The target is the metalloprotease TldD.

Target sequence: MSLNLVSEQLLAANGLKHQDLFAILGQLAERRLDYGDLYFQSSYHESWVLEDRIIKDGSYNIDQGVGVRAISGEKTGFAYADQISLLALEQSAQAARTIVRDSGDGKVQTLGAVEHSPLYTSVDPLQSMSREEKLDILRRVDKVAREADKRVQEVTASLSGVYELILVAATDGTLAADVRPLVRLSVSVLVEEDGKRERGASGGGGRFGYEFFLADLDGEVRADAWAKEAVRMALVNLSAVAAPAGTMPVVLGAGWPGVLLHEAVGPRSGRRLQPPRHFSI

Starting minibinder: MSDLFDDFEDLMDAIEDDDPDEEKIEEAANKLLENNPGLKLSPLSSPDGDRNIYVFESDLPILDLDFVDAMMKFMRRMLKRYLRRRFRR

Predicted complex (target, then binder):
């Protein structure tokens, strides 16, 4: 499903065709390899911050690159270039294959599309809403937080999205694509009463489009529920005698939220690195 | 030893932090390389200087695509750091 979209944006947009990938894999296999692949990635990051009722100019970043991997026995060579081009692929393949001195026959399997079960929906969070609709999420959060209690003095909120395109072509004939969205909304409030000031925070996200924040959460719009939760936490802290530990972290940066869904699936399990061979034997 | 997986996870945590600190990232990367002498990390420059390639060599086969994605992010940051150091001269 995603292969046509990803191939157009990662390959065709850079003047590459599937036959170019086959040729590069053949160049990689001019050394004796057990396996090799080409890993293409484009990541677009965007974010906005609302502070003092004002949305600052957005932050935008695009990263593109190719990785060429060569595996022979227990050795891995991996070359990364920050451009998607035939020349970058050729130079990276030459570099990655240097872990092997023995000649190969240059033969690789014909590339064939492989369907896989993506872990995430194929949703482009950057195009599922207009820029103004995205900013309205932040304005909504600000309004709801301030209306939740008159003691709210400051509201800071951030909204971010990542749209990653991935394509893999391998010496075993694999040609597979994936699209990885990630969105996050964070809310921080300051409450004040009788000279006492306290903060509360709420937030979250996941591998969804921005509509996730406007979807229902137990009979309430999610963004509204999270805005109210940040206020609730701040008010709990306001009534404490000691400064009890907060239950939600305050998000100080943009771009990479620590979302619950990501942590449940991410490489931090320790098993996402290749297991040592002595464990596999 | 299992230091490779632990050191790499520490590095990825530093890279993927909401507020990344370049000194922490560099420290984690140096620890990874110190603890795992079978790893080698080299920048390569094209003869024209138009392109830089970052090469990672490992005594372990790397097969997991989620790990390759993390390696792309790591290599991207290492290349940017290398170019910053060259550019400051």
């Amino acid at each position: 499903m995603s292969l046509n979209l990803v191939s157009e944006q990662l390959l065709a947009a850079n003047g590459l065709k599937h036959q170019d990938l086959f040729a590069i894999l053949g160049q990689l296999a001019e050394r004796r390899l057990d396996y090799g692949d080409l890993y293409f990635q484009s990541s677009y990051h965007e974010s906005w911050v609302l502070e003092d009722r004002i949305i600052k100019d957005g932050s935008y970043n695009i990263d593109q690159g190719v990785g060429v991997r060569a595996i022979s026995g227990e050795k891995t060579g991996f070359a990364y270039a920050d451009q998607i081009s035939l020349l970058a692929l050729e130079q990276s393949a030459q570099a990655a294959r240097t872990i092997v001195r023995d000649s190969g026959d240059g033969k690789v399997q014909t590339l064939g599309a492989v369907e896989h079960s993506p872990l995430y929906t194929s949703v482009d969070p950057l195009q599922s809403m207009s820029r103004e609709e995205k900013l309205d999420i932040l304005r909504r959060v600000d309004k709801v937080a301030r209306e939740a209690d008159k003691r709210v003095q400051e509201v800071t909120a951030s909204l971010s999205g990542v749209y990653e395109l991935i394509l893999v072509a391998a010496t075993d004939g694999t040609l597979a694509a994936d699209v990885r969205p990630l969105v996050r909304l964070s809310v921080s409030v300051l409450v004040e009463e009788d000279g006492k000031r306290e903060r509360g925070a709420s937030g979250g996200g996941g591998r969804f489009g921005y509509e996730f924040f406007l979807a229902d959460l137990d009979g309430e719009v999610r963004a509204d529920a999270w805005a109210k939760e940040a206020v609730r936490m701040a008010l709990v802290n306001l009534s404490a005698v000691a400064a009890p530990a907060g239950t939600m972290p305050v998000v100080l940066g943009a771009g990479w939220p620590g979302v619950l869904l990501h942590e449940a699936v991410g490489p931090r399990s320790g098993r996402r690195l290749q297991p040592p061979r002595h464990f596999s034997i | 030893m299992s230091d490779l997986f632990d050191d790499f996870e520490d590095l990825m945590d530093a890279i993927e932090d909401d507020d990344p600190d370049e000194e922490k990232i560099e420290e984690a990367a140096n620890k990874l390389l110190e603890n795992n002498p079978g790893l080698k990390l080299s920048p390569l420059s094209s003869p024209d200087g138009d392109r830089n390639i970052y090469v990672f060599e490992s005594d372990l086969p790397i097969l997991d695509l989620d790990f390759v994605d993390a390696m792309m992010k790591f290599m991207r940051r290492m290349l940017k750091r290398y170019l910053r150091r060259r550019f400051r001269r």

All structures and effects on binding described here are computed predictions, with no experiment behind them.

Trial 1 makes the loop change N52P, which ranks higher than the starting design and becomes the reference, the design on which further changes are made. Both residues only graze target Tyr80, although neighbouring binder Arg51 gains a salt bridge to target Asp82. Proline may help by stiffening the loop.

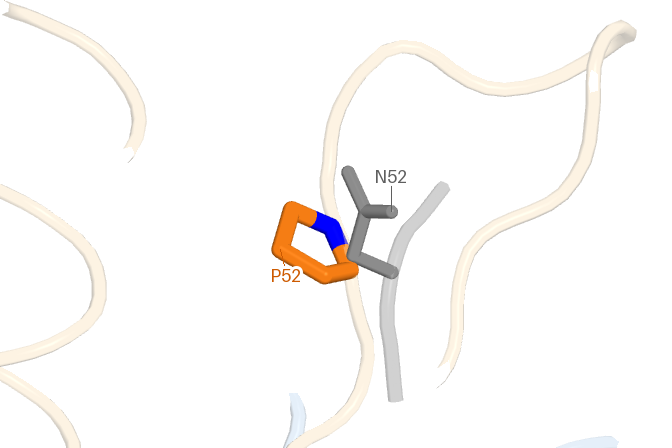
N52P, with the old side chain gray and the new one orange; target residues, otherwise blue, are too distant to be drawn. These views use one predicted model apiece and draw its polar contacts as dashes; only those that persist from model to model count as bonds in the text.

Trial 2, R51I in the same loop, improves predicted binding and is kept. The pose shifts and the salt bridge to target Asp82 disappears, while isoleucine lies against target Gln83, Leu87, Ala88 and Gln91, with a backbone hydrogen bond to Gln91. This partly nonpolar patch appears to suit a hydrophobic side chain.

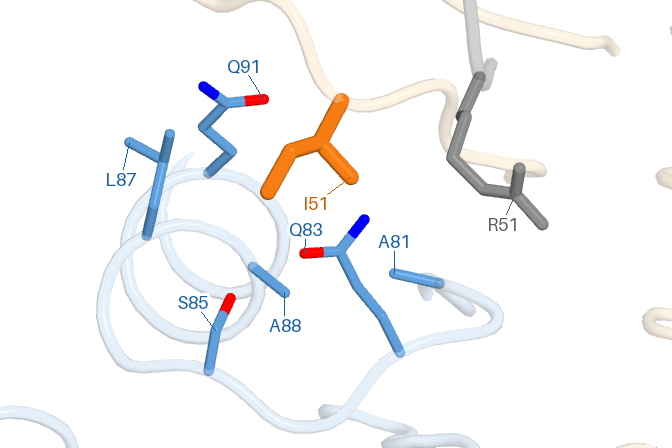
R51I near target Gln83, Leu87, Ala88 and Gln91, with the old binder overlaid on the new pose.

In trial 3, I51D ranks far lower than the reference, so Ile51 stays. Aspartate keeps none of isoleucine's steady contacts, and the binder shifts. A short, charged side chain is probably costly to bury beside target Leu87 and Ala88.

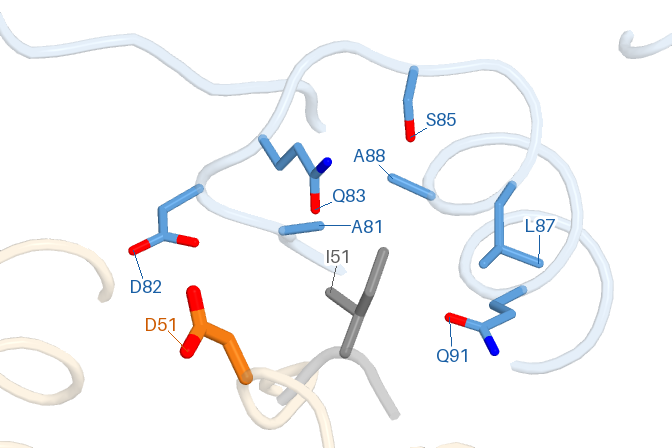
I51D near target Asp82, Gln83, Leu87, Ala88 and Gln91.

Trial 4 places L65P in the binder's third helix, and predicted binding is essentially unchanged. Leucine rests on target Tyr39, whereas proline, in a shifted pose, has no lasting partner, suggesting that leucine contributes little. The change is not kept.

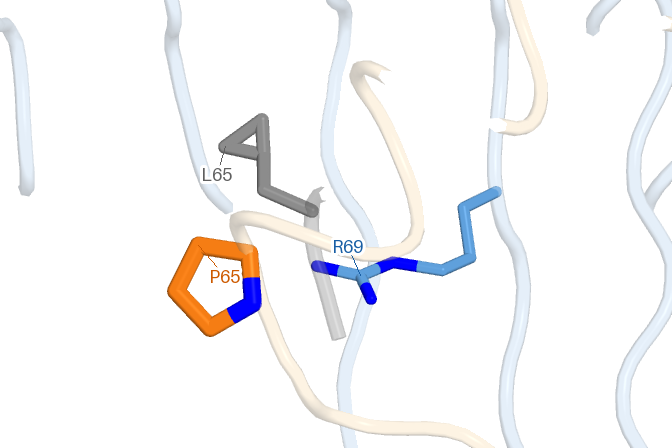
L65P near target Arg69, with the old binder overlaid on the new pose.

Trial 5, L63F in the loop before that helix, is predicted to be tolerated, with no real gain. Phenylalanine preserves the contact with target Ile71 and the backbone hydrogen bond to target Arg69, and also reaches target Tyr35. That added contact seems insufficient, and Leu63 remains.

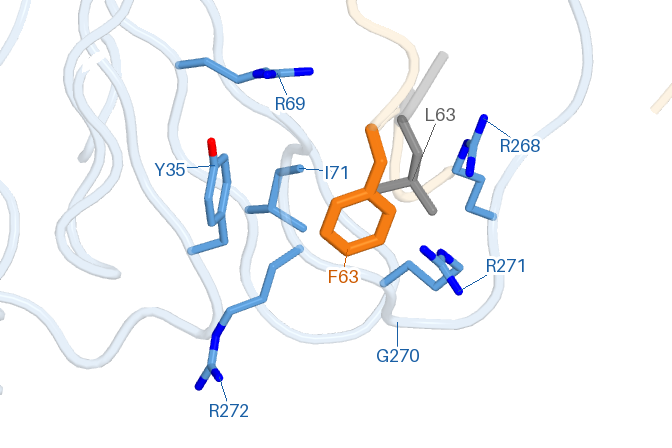
L63F near target Tyr35, Arg69 and Ile71.

With I51N in trial 6, predicted binding is reduced and the reference stands. Asparagine still meets target Leu87 and Ala88 but loses Gln83 and Gln91, including the backbone hydrogen bond. Isoleucine now outranks arginine, aspartate and asparagine, which points to a preference for nonpolar bulk.

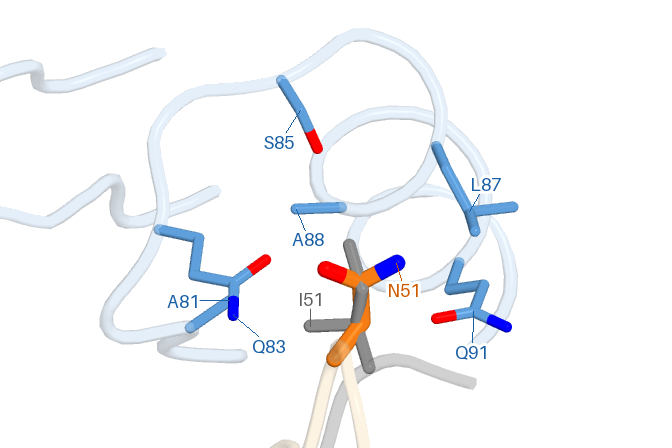
I51N near target Gln83, Leu87, Ala88 and Gln91.

Trial 7 introduces L63Y, which ranks higher and is carried forward. Like phenylalanine, tyrosine adds target Tyr35 to the existing contacts with Ile71 and Arg69. As the pose shifts, binder Leu60 gains a backbone hydrogen bond with target Thr76, and binder Asp69 loses its bond to target Gln41. The ring's own contacts do not explain why tyrosine fares better than phenylalanine.

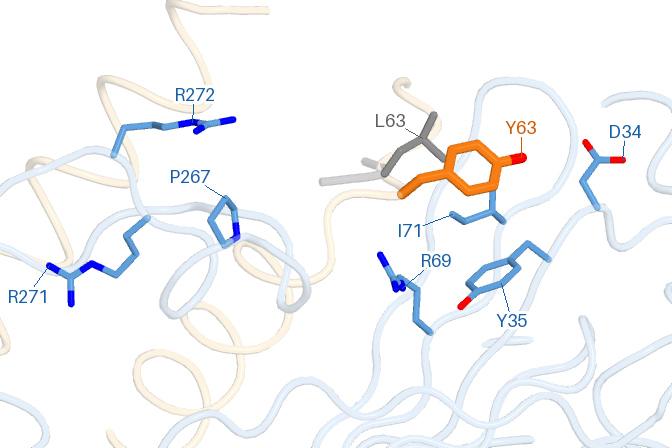
L63Y near target Asp34, Tyr35, Arg69 and Ile71.

Trial 8 combines P52A in the loop with M72V in the third helix, a pair predicted to be damaging. Alanine, like proline, only brushes the target, but binder Ile51 loses its hydrogen bond to target Gln91. Valine retains target Tyr39, Phe78 and Tyr80 without matching methionine's reach to Val66 and Gly67. A looser loop, a less filled surface or both could be responsible, and neither change is kept.

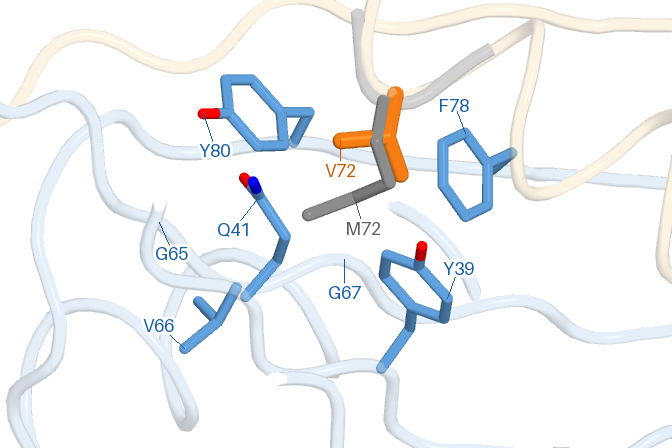
M72V near target Tyr39, Val66, Gly67, Phe78 and Tyr80.

L65I, in trial 9, leaves predicted binding about the same and is not adopted. Isoleucine holds on to target Tyr39 but gives up Val168. As with proline, the result suggests that little depends on leucine's exact fit.

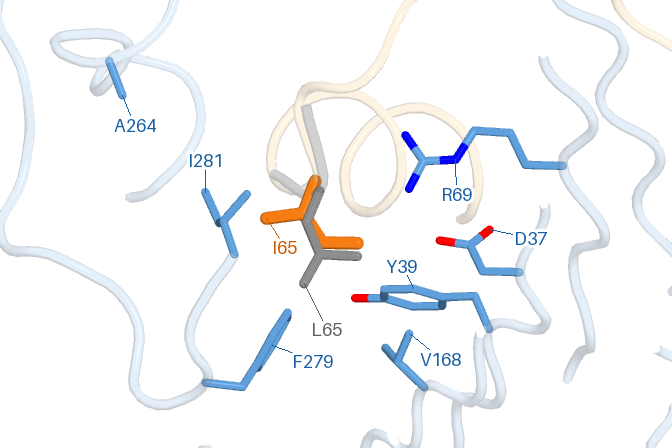
L65I near target Asp37, Tyr39 and Val168.

Trial 10 pairs D13A in the first helix with L60P in a loop; the design ranks lower and is set aside. Binder position 13 has no steady target contact in either form. Binder Leu60 forms backbone hydrogen bonds with target Glu74 and Thr76, whereas proline merely skims Glu74. Proline's lack of an amide hydrogen is a plausible cause, though the changes are not tested separately.

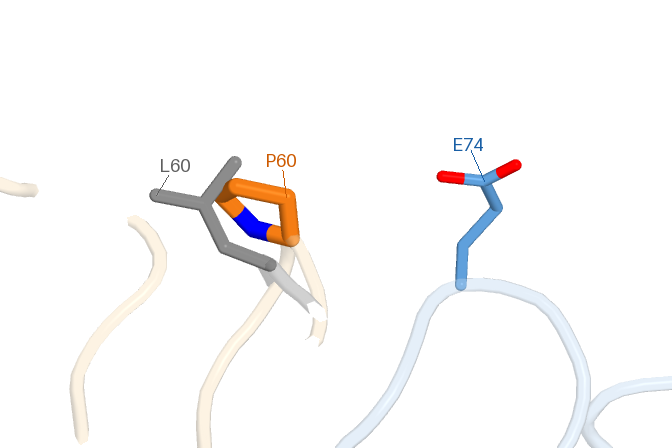
L60P near target Glu74.

In trial 11, F56I in the binder's second strand reduces predicted binding, so Phe56 is retained. Backbone pairing with target Phe78 survives, but packing against that residue is lost and the pose shifts. The aromatic ring probably supplies a fit that strand pairing alone cannot.

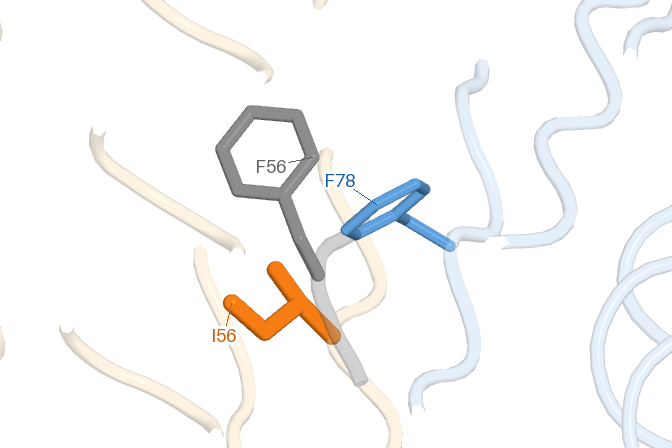
F56I near target Phe78.

Trial 12 makes M12K in the first helix and L65Y in the third, which together are predicted to be advantageous and enter the reference. Neither residue at binder position 12 steadily engages the target. Tyrosine keeps leucine's contacts with target Tyr39 and Val168 and adds hydrogen bonds to target Tyr35 and Asp37. A ring with a polar tip seems suited to this mixed surface, although no variant isolates its effect.

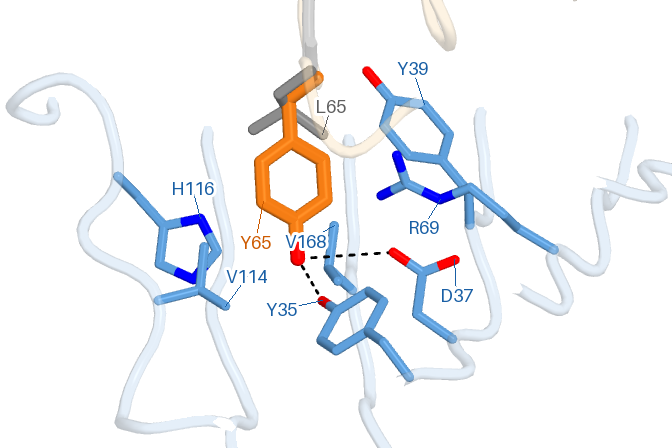
L65Y near target Tyr35, Asp37, Tyr39 and Val168.

Trial 13, the loop change D64F, ranks about level with the reference and is not kept. Aspartate only grazes target Arg69, while phenylalanine bonds to it through the backbone. Binder Tyr65, however, loses its hydrogen bonds to target Tyr35 and Asp37, so gains and losses may cancel.

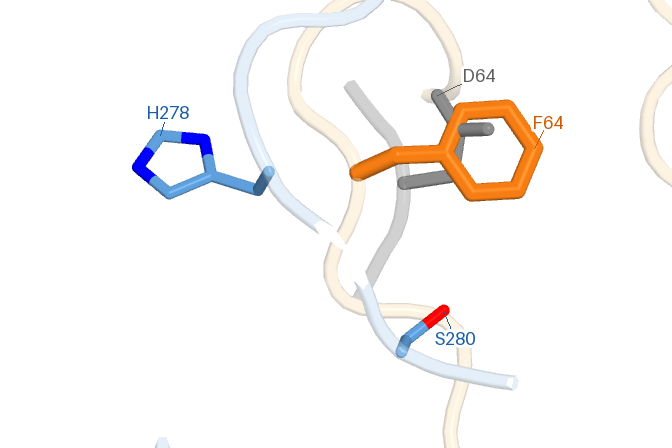
D64F near target His278 and Ser280.

With Y63P in trial 14, predicted binding is sharply reduced, and Tyr63 stays. Proline loses the packing against target Tyr35 and Ile71 and the backbone hydrogen bond to Arg69. The pose moves, and binder Leu60 and Pro61 also lose contacts. Leucine, phenylalanine and tyrosine can all make the Arg69 bond, so proline probably distorts the loop's backbone.

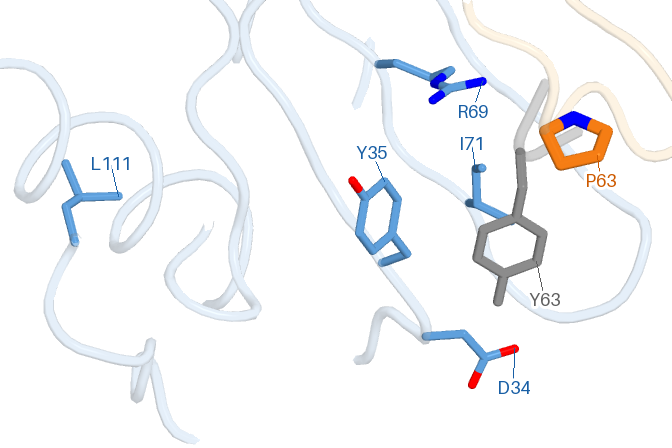
Y63P near target Tyr35, Arg69 and Ile71.

Trial 15 puts K73V in the third helix; it ranks far lower and is discarded. Lysine forms a salt bridge with target Glu164, whereas the short, uncharged valine finds no steady partner. Binder Arg76 also loses its hydrogen bond to target Tyr80, and binder Ile51 and Ile53 lose some packing. The bridge comes and goes in earlier trials, so its loss may be only part of the explanation.

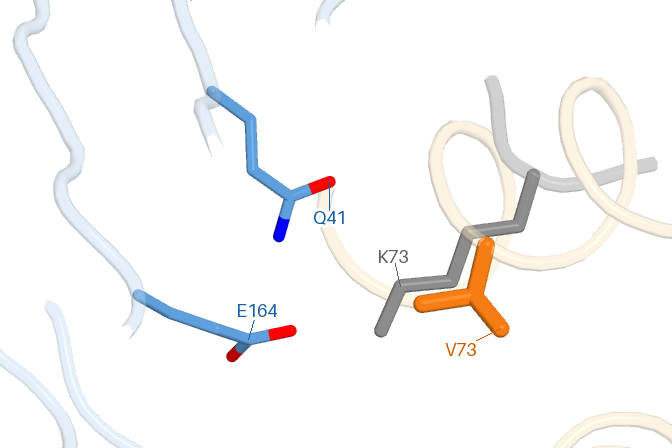
K73V near target Gln41 and Glu164.

In trial 16, D18I in the loop after the first helix improves predicted binding and is kept. Aspartate hardly reaches target Arg184, whereas isoleucine settles against target Ser160, Gly161, Val162, Leu182, Val183 and Arg184. Binder Glu9 also gains a salt bridge to target Arg272. The nonpolar side chain appears to give the binder an additional anchor on these strands.

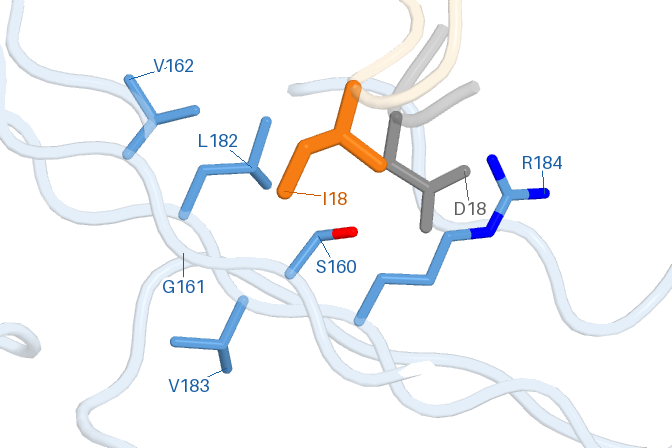
D18I near target Ser160, Val162, Leu182 and Arg184, with the old binder overlaid on the new pose.

The best design overall carries M12K, D18I, R51I, N52P, L63Y and L65Y. It ranks far higher than the start, and its interface is predicted with confidence.

Final minibinder: MSDLFDDFEDLKDAIEDIDPDEEKIEEAANKLLENNPGLKLSPLSSPDGDIPIYVFESDLPIYDYDFVDAMMKFMRRMLKRYLRRRFRR

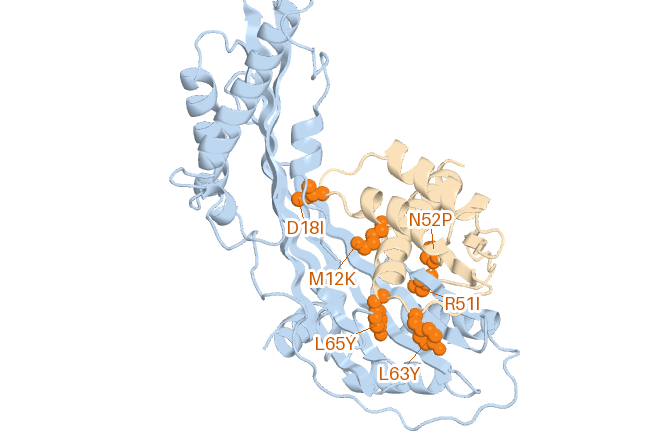
The final complex, with the target pale blue, the binder pale orange and side chains that differ from the start as orange spheres.

The predictions favor a binder whose backbone, at positions 54, 56, 58 and 60, pairs with target Tyr80, Phe78, Thr76 and Glu74, with an aromatic ring at 56 against target Phe78. They favor isoleucine at binder position 51, beside target Leu87 and Ala88, and at 18, beside target Val162 and Leu182, along with proline at binder position 52. Tyrosine is preferred at binder position 63 and probably at 65, both near target Tyr35. In the third helix, the favored pattern is a long nonpolar residue at 72, against the target's aromatic rings, and a positive charge at 73, facing target Glu164. The predictions disfavor polar or charged residues at binder position 51, loss of the ring at 56 or the lysine at 73, and proline at 63. Proline at 60 and a shorter side chain at 72 also look unfavorable, though that evidence comes only from paired changes.